# Nanobody variants against a Streptomyces PASTA domain-containing protein

The starting design was a 115-residue nanobody modelled against a PASTA domain-containing protein from Streptomyces. All structures and outcomes here were computed rather than measured, so real binding may differ.

Target sequence: MRTRTTAIVTAGLLLTTLTACGSSDKEDTKVDTPKPPAYTVANKKEKTKTGSADLVIPNATVAGAKAAIQDYAKTIDGLLNYSITVVRSNADKTYVCRGEWVKDEQAAEIYTGGRITSDTWPALDMNCPDPKGS

Starting design: QLQLVESGGGLVQAGGSMRLSCAASRNIEDFVMGWHRQAPGKQRELVAKIILENINYADSVKGRFTISRDNTKNTVYLQMNSLKVEDTAVYYCAAFDVDEMKTYWGQGTQVTVSS

A model of the two together, with the target as the first chain:
Amino acid sequence: MRTRTTAIVTAGLLLTTLTACGSSDKEDTKVDTPKPPAYTVANKKEKTKTGSADLVIPNATVAGAKAAIQDYAKTIDGLLNYSITVVRSNADKTYVCRGEWVKDEQAAEIYTGGRITSDTWPALDMNCPDPKGS
Amino acid sequence: QLQLVESGGGLVQAGGSMRLSCAASRNIEDFVMGWHRQAPGKQRELVAKIILENINYADSVKGRFTISRDNTKNTVYLQMNSLKVEDTAVYYCAAFDVDEMKTYWGQGTQVTVSS
Repeated sequence: MRTRTTAIVTAGLLLTTLTACGSSDKEDTKVDTPKPPAYTVANKKEKTKTGSADLVIPNATVAGAKAAIQDYAKTIDGLLNYSITVVRSNADKTYVCRGEWVKDEQAAEIYTGGRITSDTWPALDMNCPDPKGS
Repeated sequence: QLQLVESGGGLVQAGGSMRLSCAASRNIEDFVMGWHRQAPGKQRELVAKIILENINYADSVKGRFTISRDNTKNTVYLQMNSLKVEDTAVYYCAAFDVDEMKTYWGQGTQVTVSS
């Protein structure tokens, strides 16, 4: 039938359980990372410490292109310099963004004449002229 | 050993165009290829660099100069448009070997821009 047995809970430790778990909200988004759009890698070349690749993203936005370049850059290994170019198609020679990746300060001097500077390495410098503007 | 030979320099009026060529004695695909220039009494300065698809320009030439290469001819080019008197200099081709940390230089070609 109806069981109305109420367990008496000692107040001494109830507060710790409520404070330990109750403070977390579903809306805690402090560690959100941008998700890159889906991209296809094309025209990839890697030679003697240097690489280049295109990321093909139909209907790319500047924000999406930047996220894709950052995602692709995580795969760079054993190189000093890399050019990563986002295009909307292989047939379109205009680009949305280009990222220039350099491993360290010496690579920045060699490949960019010191144009790229950073407090942390590797560094990723982006230029996003995107002719579509909107 | 790498040898570089510049050509295409000469006299041009301000606002004009000129194309420099740098012929290499062997394949250049793995070198950081570049153009530098030196005006009388000044230090040699970077103009442009190219490796694979990575291109860098000095701010003073952006939008006016274009570096390119043809690996089948072992040749690097510098297309110079909208030339100014201050572009007058000896232009040097350079090739940097990243593995040996060594720069090879051409003998230079004179570019003179008259007003």

Residues were numbered sequentially along each chain, without an antibody numbering scheme.

The binder's CDR2 lay against the target's strands, with Ile51, Leu52 and Glu53 covering target Thr50, Gly51 and Ser52. Binder Asn54 and Asn56 hydrogen bonded to a polar patch around target Glu100. CDR1 met target Lys47 and Thr48, while binder Val32, Lys49, Phe96 and Met101 faced the target helix carrying Ile110 and Tyr111. Each trial was compared with the parent sequence, the best design up to that point.

## 1. Asn54Ser and Phe96Tyr

Asn54Ser with Phe96Tyr — predicted call: far worse. Binder Asn54 had hydrogen bonded to target Asn81 and Glu100, and binder Phe96 had rested on target Ile110. Serine may have been too short for those bonds, while tyrosine added a hydroxyl beside a nonpolar contact. The variant could not be placed reliably, and the two effects were not separable.

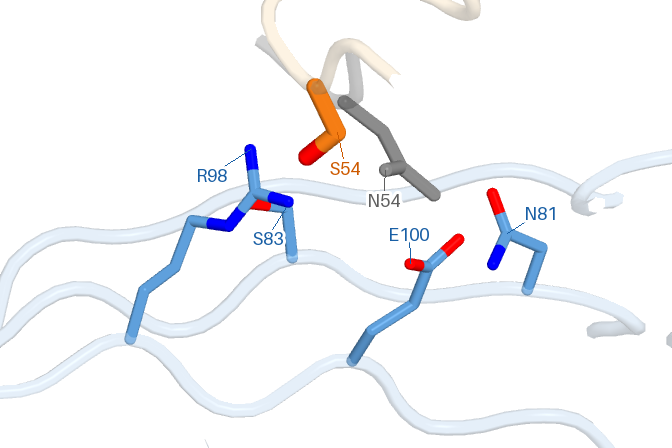
Asn54Ser overlaid on the parent pose, with the old side chain gray, the new one orange, and target Asn81, Ser83 and Glu100 blue. Dashes in these pictures mark polar contacts in a single prediction; a bond that most other predictions lack is treated as absent in the text.

## 2. Asn54Arg

For the Asn54Arg variant, the predicted binding affinity declined sharply. This single CDR2 mutation left no dependable model of the complex. The compact, neutral amide had fitted among target Asn81, Ser83 and Glu100, and a long cation probably could not reproduce that fit, even with an acidic partner nearby.

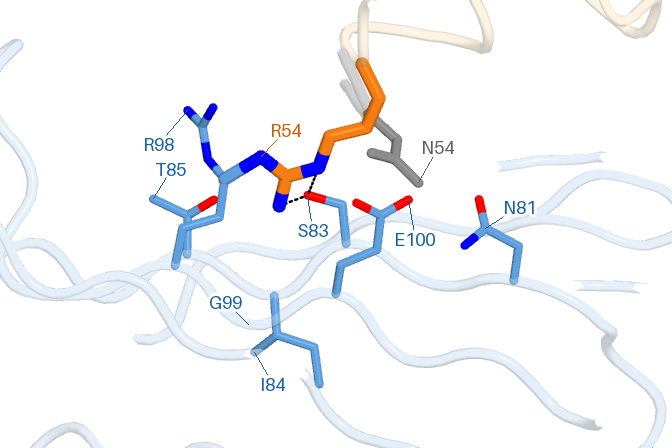
Asn54Arg beside target Asn81, Ser83, Arg98 and Glu100.

## 3. Asn56Phe and Phe96Leu

The Asn56Phe, Phe96Leu variant showed much poorer predicted binding, and its position on the target was uncertain. Binder Asn56 had hydrogen bonded to target Glu100, Arg115 and the Tyr111 backbone, which a phenyl ring cannot do. In CDR3, leucine also offered target Ile110 a smaller surface. Either change could have contributed.

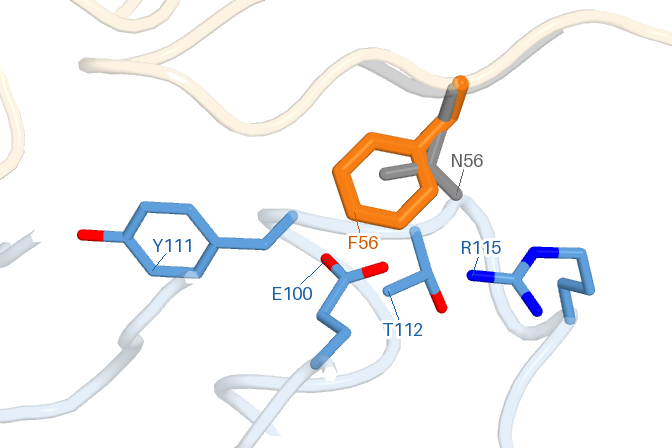
Asn56Phe overlaid on the parent pose, near target Glu100, Tyr111, Thr112 and Arg115.

## 4. Glu29Gln and Leu52His

The Glu29Gln, Leu52His variant was predicted to bind the target far worse. Glutamine removed the CDR1 charge that had paired with target Lys47. Histidine put a polar ring where binder Leu52 had lain against target Thr50 and Gly51. With no trustworthy pose, both remained plausible causes.

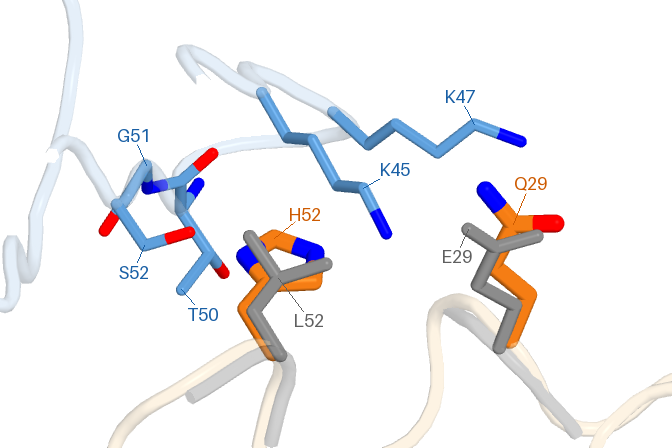
Leu52His and Glu29Gln overlaid on the parent pose, near target Lys47, Thr50 and Gly51.

## 5. Glu53Gln and Asn54Glu

Computed outcome of Glu53Gln with Asn54Glu: the complex was strongly destabilized. Binder Glu53 had touched target Ser52, a contact that the similarly sized glutamine might have kept. Glutamate at position 54, however, could have been repelled by target Glu100. No reliable structure was available to check this.

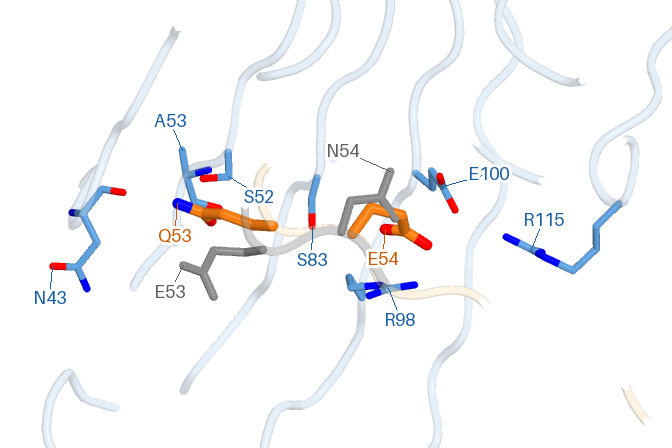
Asn54Glu and Glu53Gln overlaid on the parent pose, near target Ser52, Ser83 and Glu100.

## 6. Val32Phe and Asn54His

Modelled engagement of the target by the Val32Phe, Asn54His variant waned sharply. Both mutations replaced compact side chains with rings, one in CDR1 against target Tyr111 and the other in CDR2 beside target Asn81 and Glu100. Crowding at either site may explain why no clear binding mode emerged.

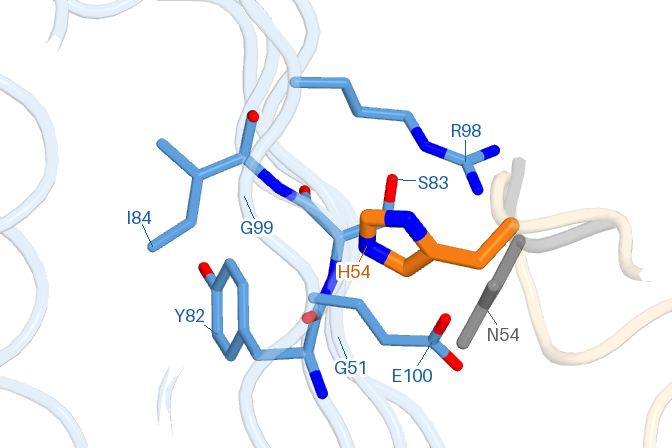
Asn54His overlaid on the parent pose, near target Gly51, Ser83 and Glu100.

## 7. Asp30Ser and Asn56Leu

Asp30Ser with Asn56Leu — predicted call: far worse. Serine shortened a CDR1 side chain that had rested on target Thr48. Leucine roughly matched asparagine in size but lacked the amide that had bonded to target Glu100 and Arg115. This suggested that size was not enough at position 56, although the paired mutation and an uncertain pose left that unproven.

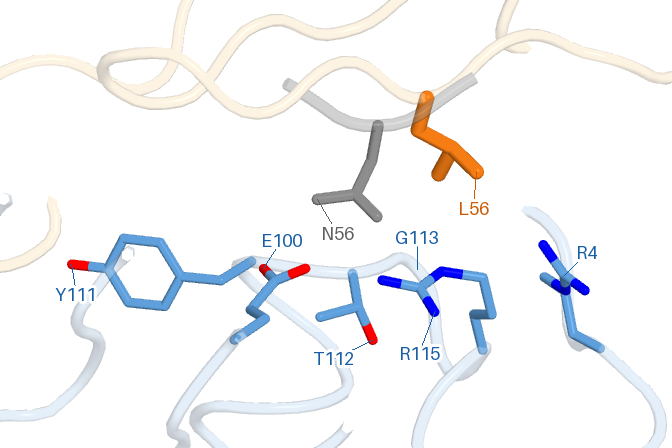
Asn56Leu beside target Glu100, Tyr111, Thr112 and Arg115.

## 8. Val32Ala and Asn56Phe

For the Val32Ala, Asn56Phe variant, the expected binding affinity declined steeply. Alanine trimmed the side chain that had met target Tyr111, and phenylalanine again removed the hydrogen bonding groups of binder Asn56. The new contacts could not be resolved, so the cost of a smaller residue at position 32 stayed unknown.

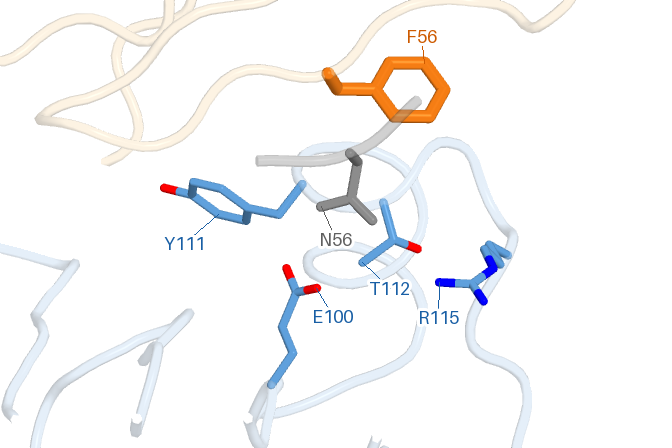
Asn56Phe among target Glu100, Tyr111, Thr112 and Arg115.

## 9. Asp30Asn and Val32Phe

The Asp30Asn, Val32Phe variant showed much poorer computed binding. It lacked a credible pose even with CDR2 intact. Asparagine removed a charge beside target Thr48 with little change in shape, whereas phenylalanine added considerable bulk against target Tyr111. This trial alone could not distinguish the two effects.

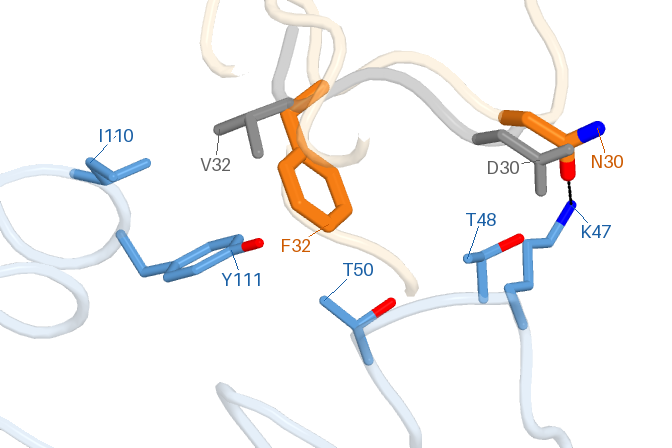
Val32Phe and Asp30Asn beside target Lys47, Thr48 and Tyr111.

## 10. Lys49Met

The Lys49Met variant was predicted to bind the target about as well as the parent sequence. In CDR2, a hydrogen bond to the target Ile110 backbone gave way to packing against target Tyr111 and Thr112. Binder Asn54 gained a bond to target Ser83 and binder Val98 reached target Tyr111, while binder Met101 left target Gln106. Gains and losses apparently balanced, and the starting design remained the parent sequence.

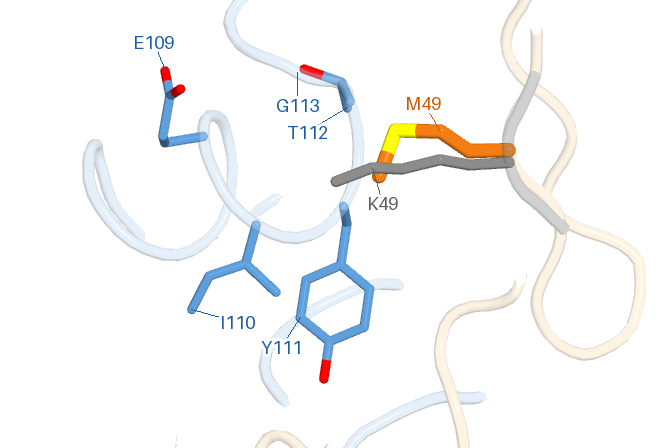
Lys49Met beside target Ile110, Tyr111 and Thr112.

## 11. Glu29Trp

Predicted outcome of Glu29Trp: the complex was greatly destabilized. Binder Glu29 had both lain against target Lys47 and formed a salt bridge with it. With tryptophan there, the nanobody had no well-defined placement. The lost charge, the added bulk or both could have been responsible.

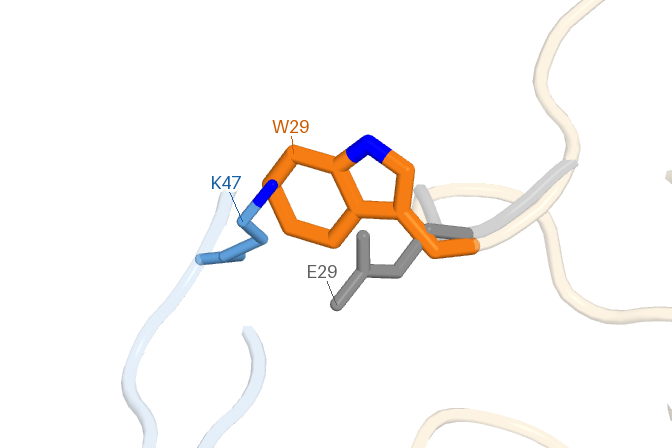
Glu29Trp overlaid on the parent pose, beside target Lys47.

## 12. Leu52Asp and Phe96Leu

Computed engagement of the target by the Leu52Asp, Phe96Leu variant waned severely. Aspartate put a charge where leucine had covered target Thr50 and Gly51, and burying it would probably have been costly. The binder also lost its aromatic ring against target Ile110. The model was too uncertain to show what replaced either contact.

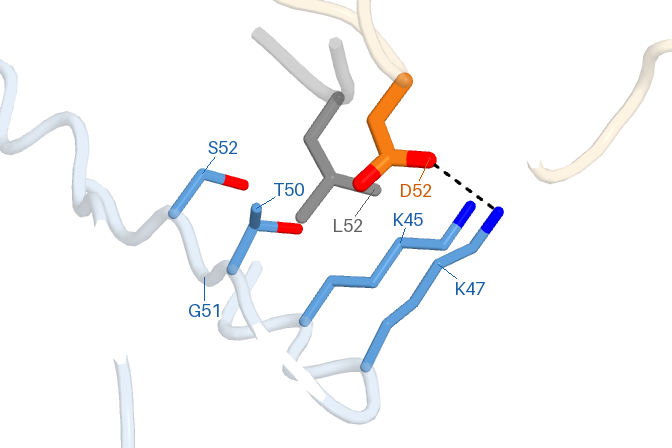
Leu52Asp beside target Lys47, Thr50 and Gly51.

## 13. Asn54Thr and Asp99Asn

Asn54Thr with Asp99Asn — predicted call: far worse. Binder Asp99 in CDR3 had only grazed target Thr48, so position 54 was the likelier cause, though no firm pose confirmed it. The short, branched threonine may have been unable to bridge target Asn81 and Glu100.

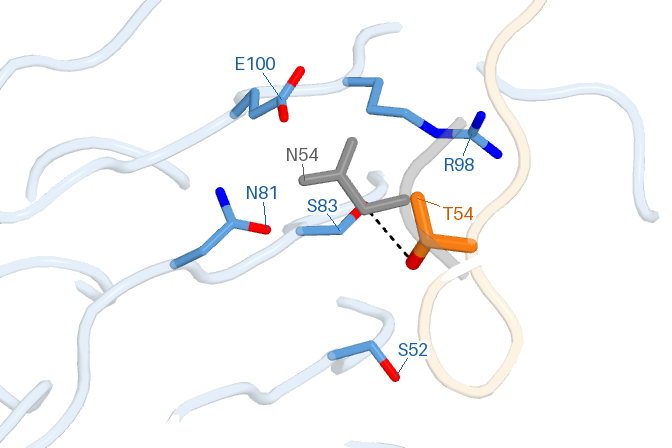
Asn54Thr beside target Asn81, Ser83 and Glu100.

## 14. Asp30Asn and Thr103Trp

For the Asp30Asn, Thr103Trp variant, the predicted binding affinity improved. Binder position 30 exchanged packing against target Thr48 for a hydrogen bond to target Lys47. In CDR3, Thr103 had made no consistent contact, and tryptophan just brushed target Ile110.

Elsewhere, binder framework Leu46 settled against target Thr112 and Gly113. Binder Met101 lost target Gln106 and Ile110, and binder Lys62 came near the like-charged target Arg115. The gain may have reflected this wider adjustment and could not be assigned to either mutation. Both were carried into the new parent sequence.

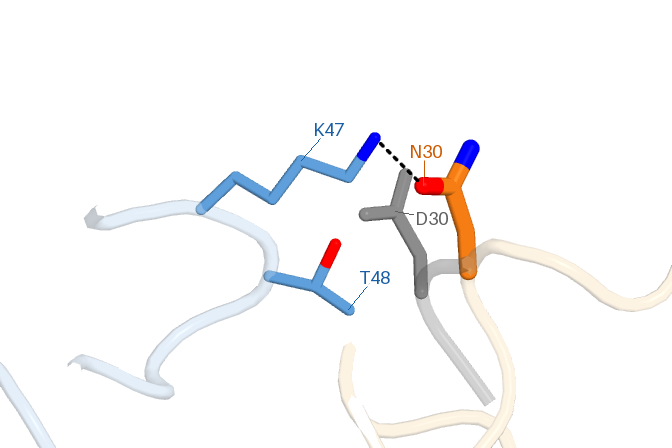
Asp30Asn beside target Lys47 and Thr48.

## 15. Lys49Met

The Lys49Met variant showed better predicted binding, and methionine joined Asn30 and Trp103 in the parent sequence. Old and new side chains both lay against target Tyr111, so the contacts did not explain the gain. Unlike in trial 10, the lysine had no backbone hydrogen bond to give up, which may have made a neutral, nonpolar replacement more favorable.

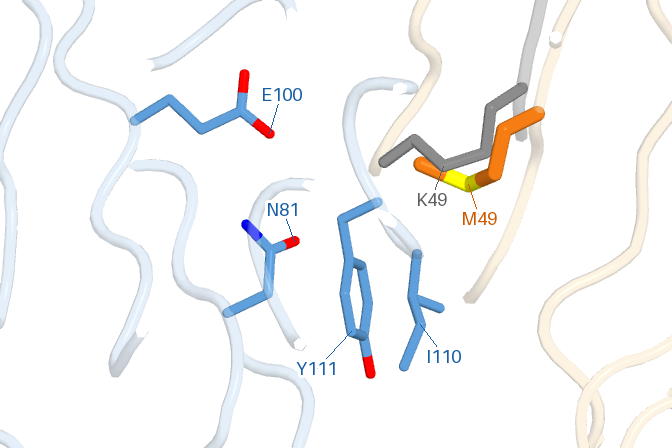
Lys49Met near target Asn81, Glu100, Ile110 and Tyr111.

## 16. Val32Phe

The Val32Phe variant was predicted to bind the target far worse. Valine had fitted against target Tyr111, and phenylalanine alone was enough to prevent a convincing pose, probably for lack of room. The same mutation may therefore have contributed to the losses in trials 6 and 9.

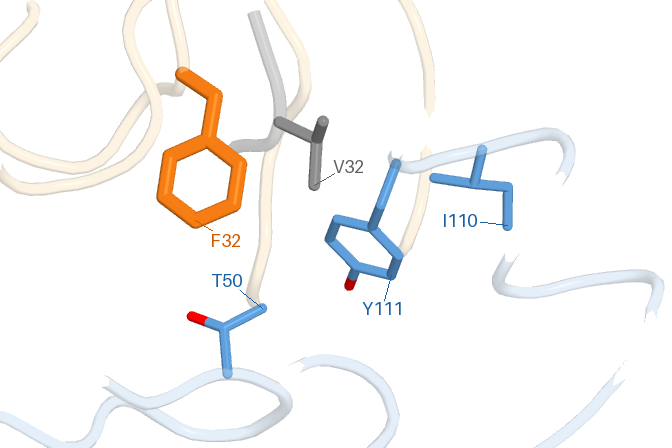
Val32Phe beside target Thr50, Ile110 and Tyr111.

## 17. Met49Lys and Phe96Leu

Modelled outcome of Met49Lys with Phe96Leu: the complex was strongly destabilized. The replaced residues had contacted target Tyr111 and Ile110, respectively, and the variant had no reliable placement. It differed from the trial 14 design only by Phe96Leu, which suggested that leucine could not stand in for the broad aromatic face against target Ile110.

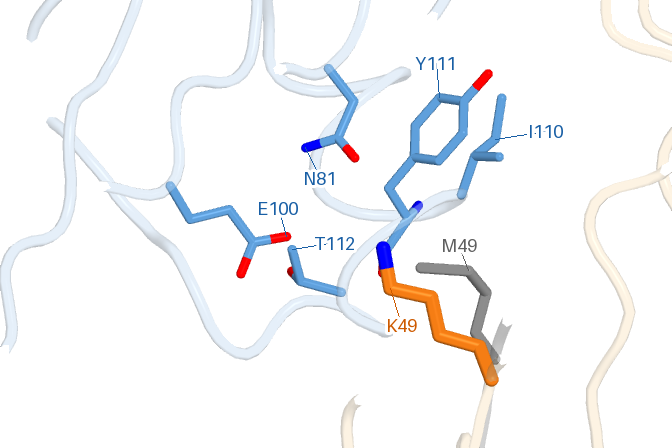
Met49Lys near target Ile110, Tyr111 and Thr112.

## 18. Asn54Arg and Asn56Phe

Predicted engagement of the target by the Asn54Arg, Asn56Phe variant waned greatly. Binder Arg54 kept a hydrogen bond to target Asn81, touched Ser83 and formed a salt bridge with Glu100, but the bond to the target Gly51 backbone was gone. Binder Phe56 made no lasting contact where asparagine had held a hydrogen bond network. Binder Leu46 also lost target Thr112 and Gly113, and binder Glu53 lost target Ser52. The new salt bridge apparently could not offset these losses.

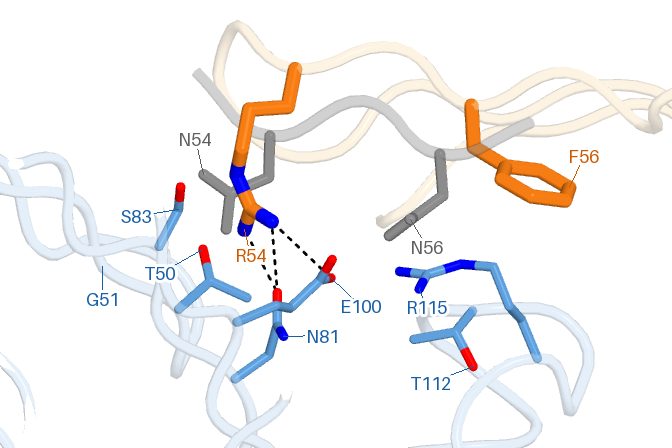
Asn54Arg and Asn56Phe among target Gly51, Asn81, Glu100 and Arg115.

## The best design and what the predictions favored

The trial 15 design, carrying Asp30Asn, Lys49Met and Thr103Trp, ranked highest. It was predicted to bind far better than the start, with moderate confidence in the interface.

Final sequence: QLQLVESGGGLVQAGGSMRLSCAASRNIENFVMGWHRQAPGKQRELVAMIILENINYADSVKGRFTISRDNTKNTVYLQMNSLKVEDTAVYYCAAFDVDEMKWYWGQGTQVTVSS

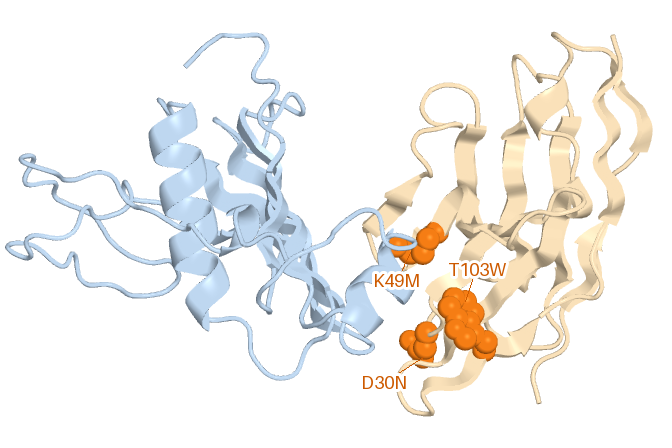
The final complex, with the target pale blue, the binder pale orange, and the side chains from Asp30Asn, Lys49Met and Thr103Trp as orange spheres.

At the target's polar patch, the predictions favored compact, neutral amides. Binder Asn54 bonded to target Asn81 and the Gly51 backbone, and binder Asn56 to target Glu100, Arg115 and the Tyr111 backbone. Every variant that replaced either fared far worse, although position 56 was never changed alone. In the final model, binder Glu29 and Glu53 also paired with target Lys47 and Lys45, respectively, and binder Asn30 bonded to target Thr48.

Elsewhere, they favored nonpolar side chains of fitting size. Binder Val32, Met49 and Ile51 surrounded target Tyr111, and the aromatic binder residues Phe96 and Trp103 met target Ile110. Binder Leu52 covered target Thr50 and Gly51, while binder Leu46 and Val98 extended the packing.

The clearest changes to avoid were phenylalanine at binder position 32, tryptophan at 29, arginine at 54 and leucine at 96, with weaker evidence against polar residues at 52. Overall, the predictions favored keeping the CDR2 asparagines and the acidic partner for target Lys47, together with close, uncrowded packing on the target helix.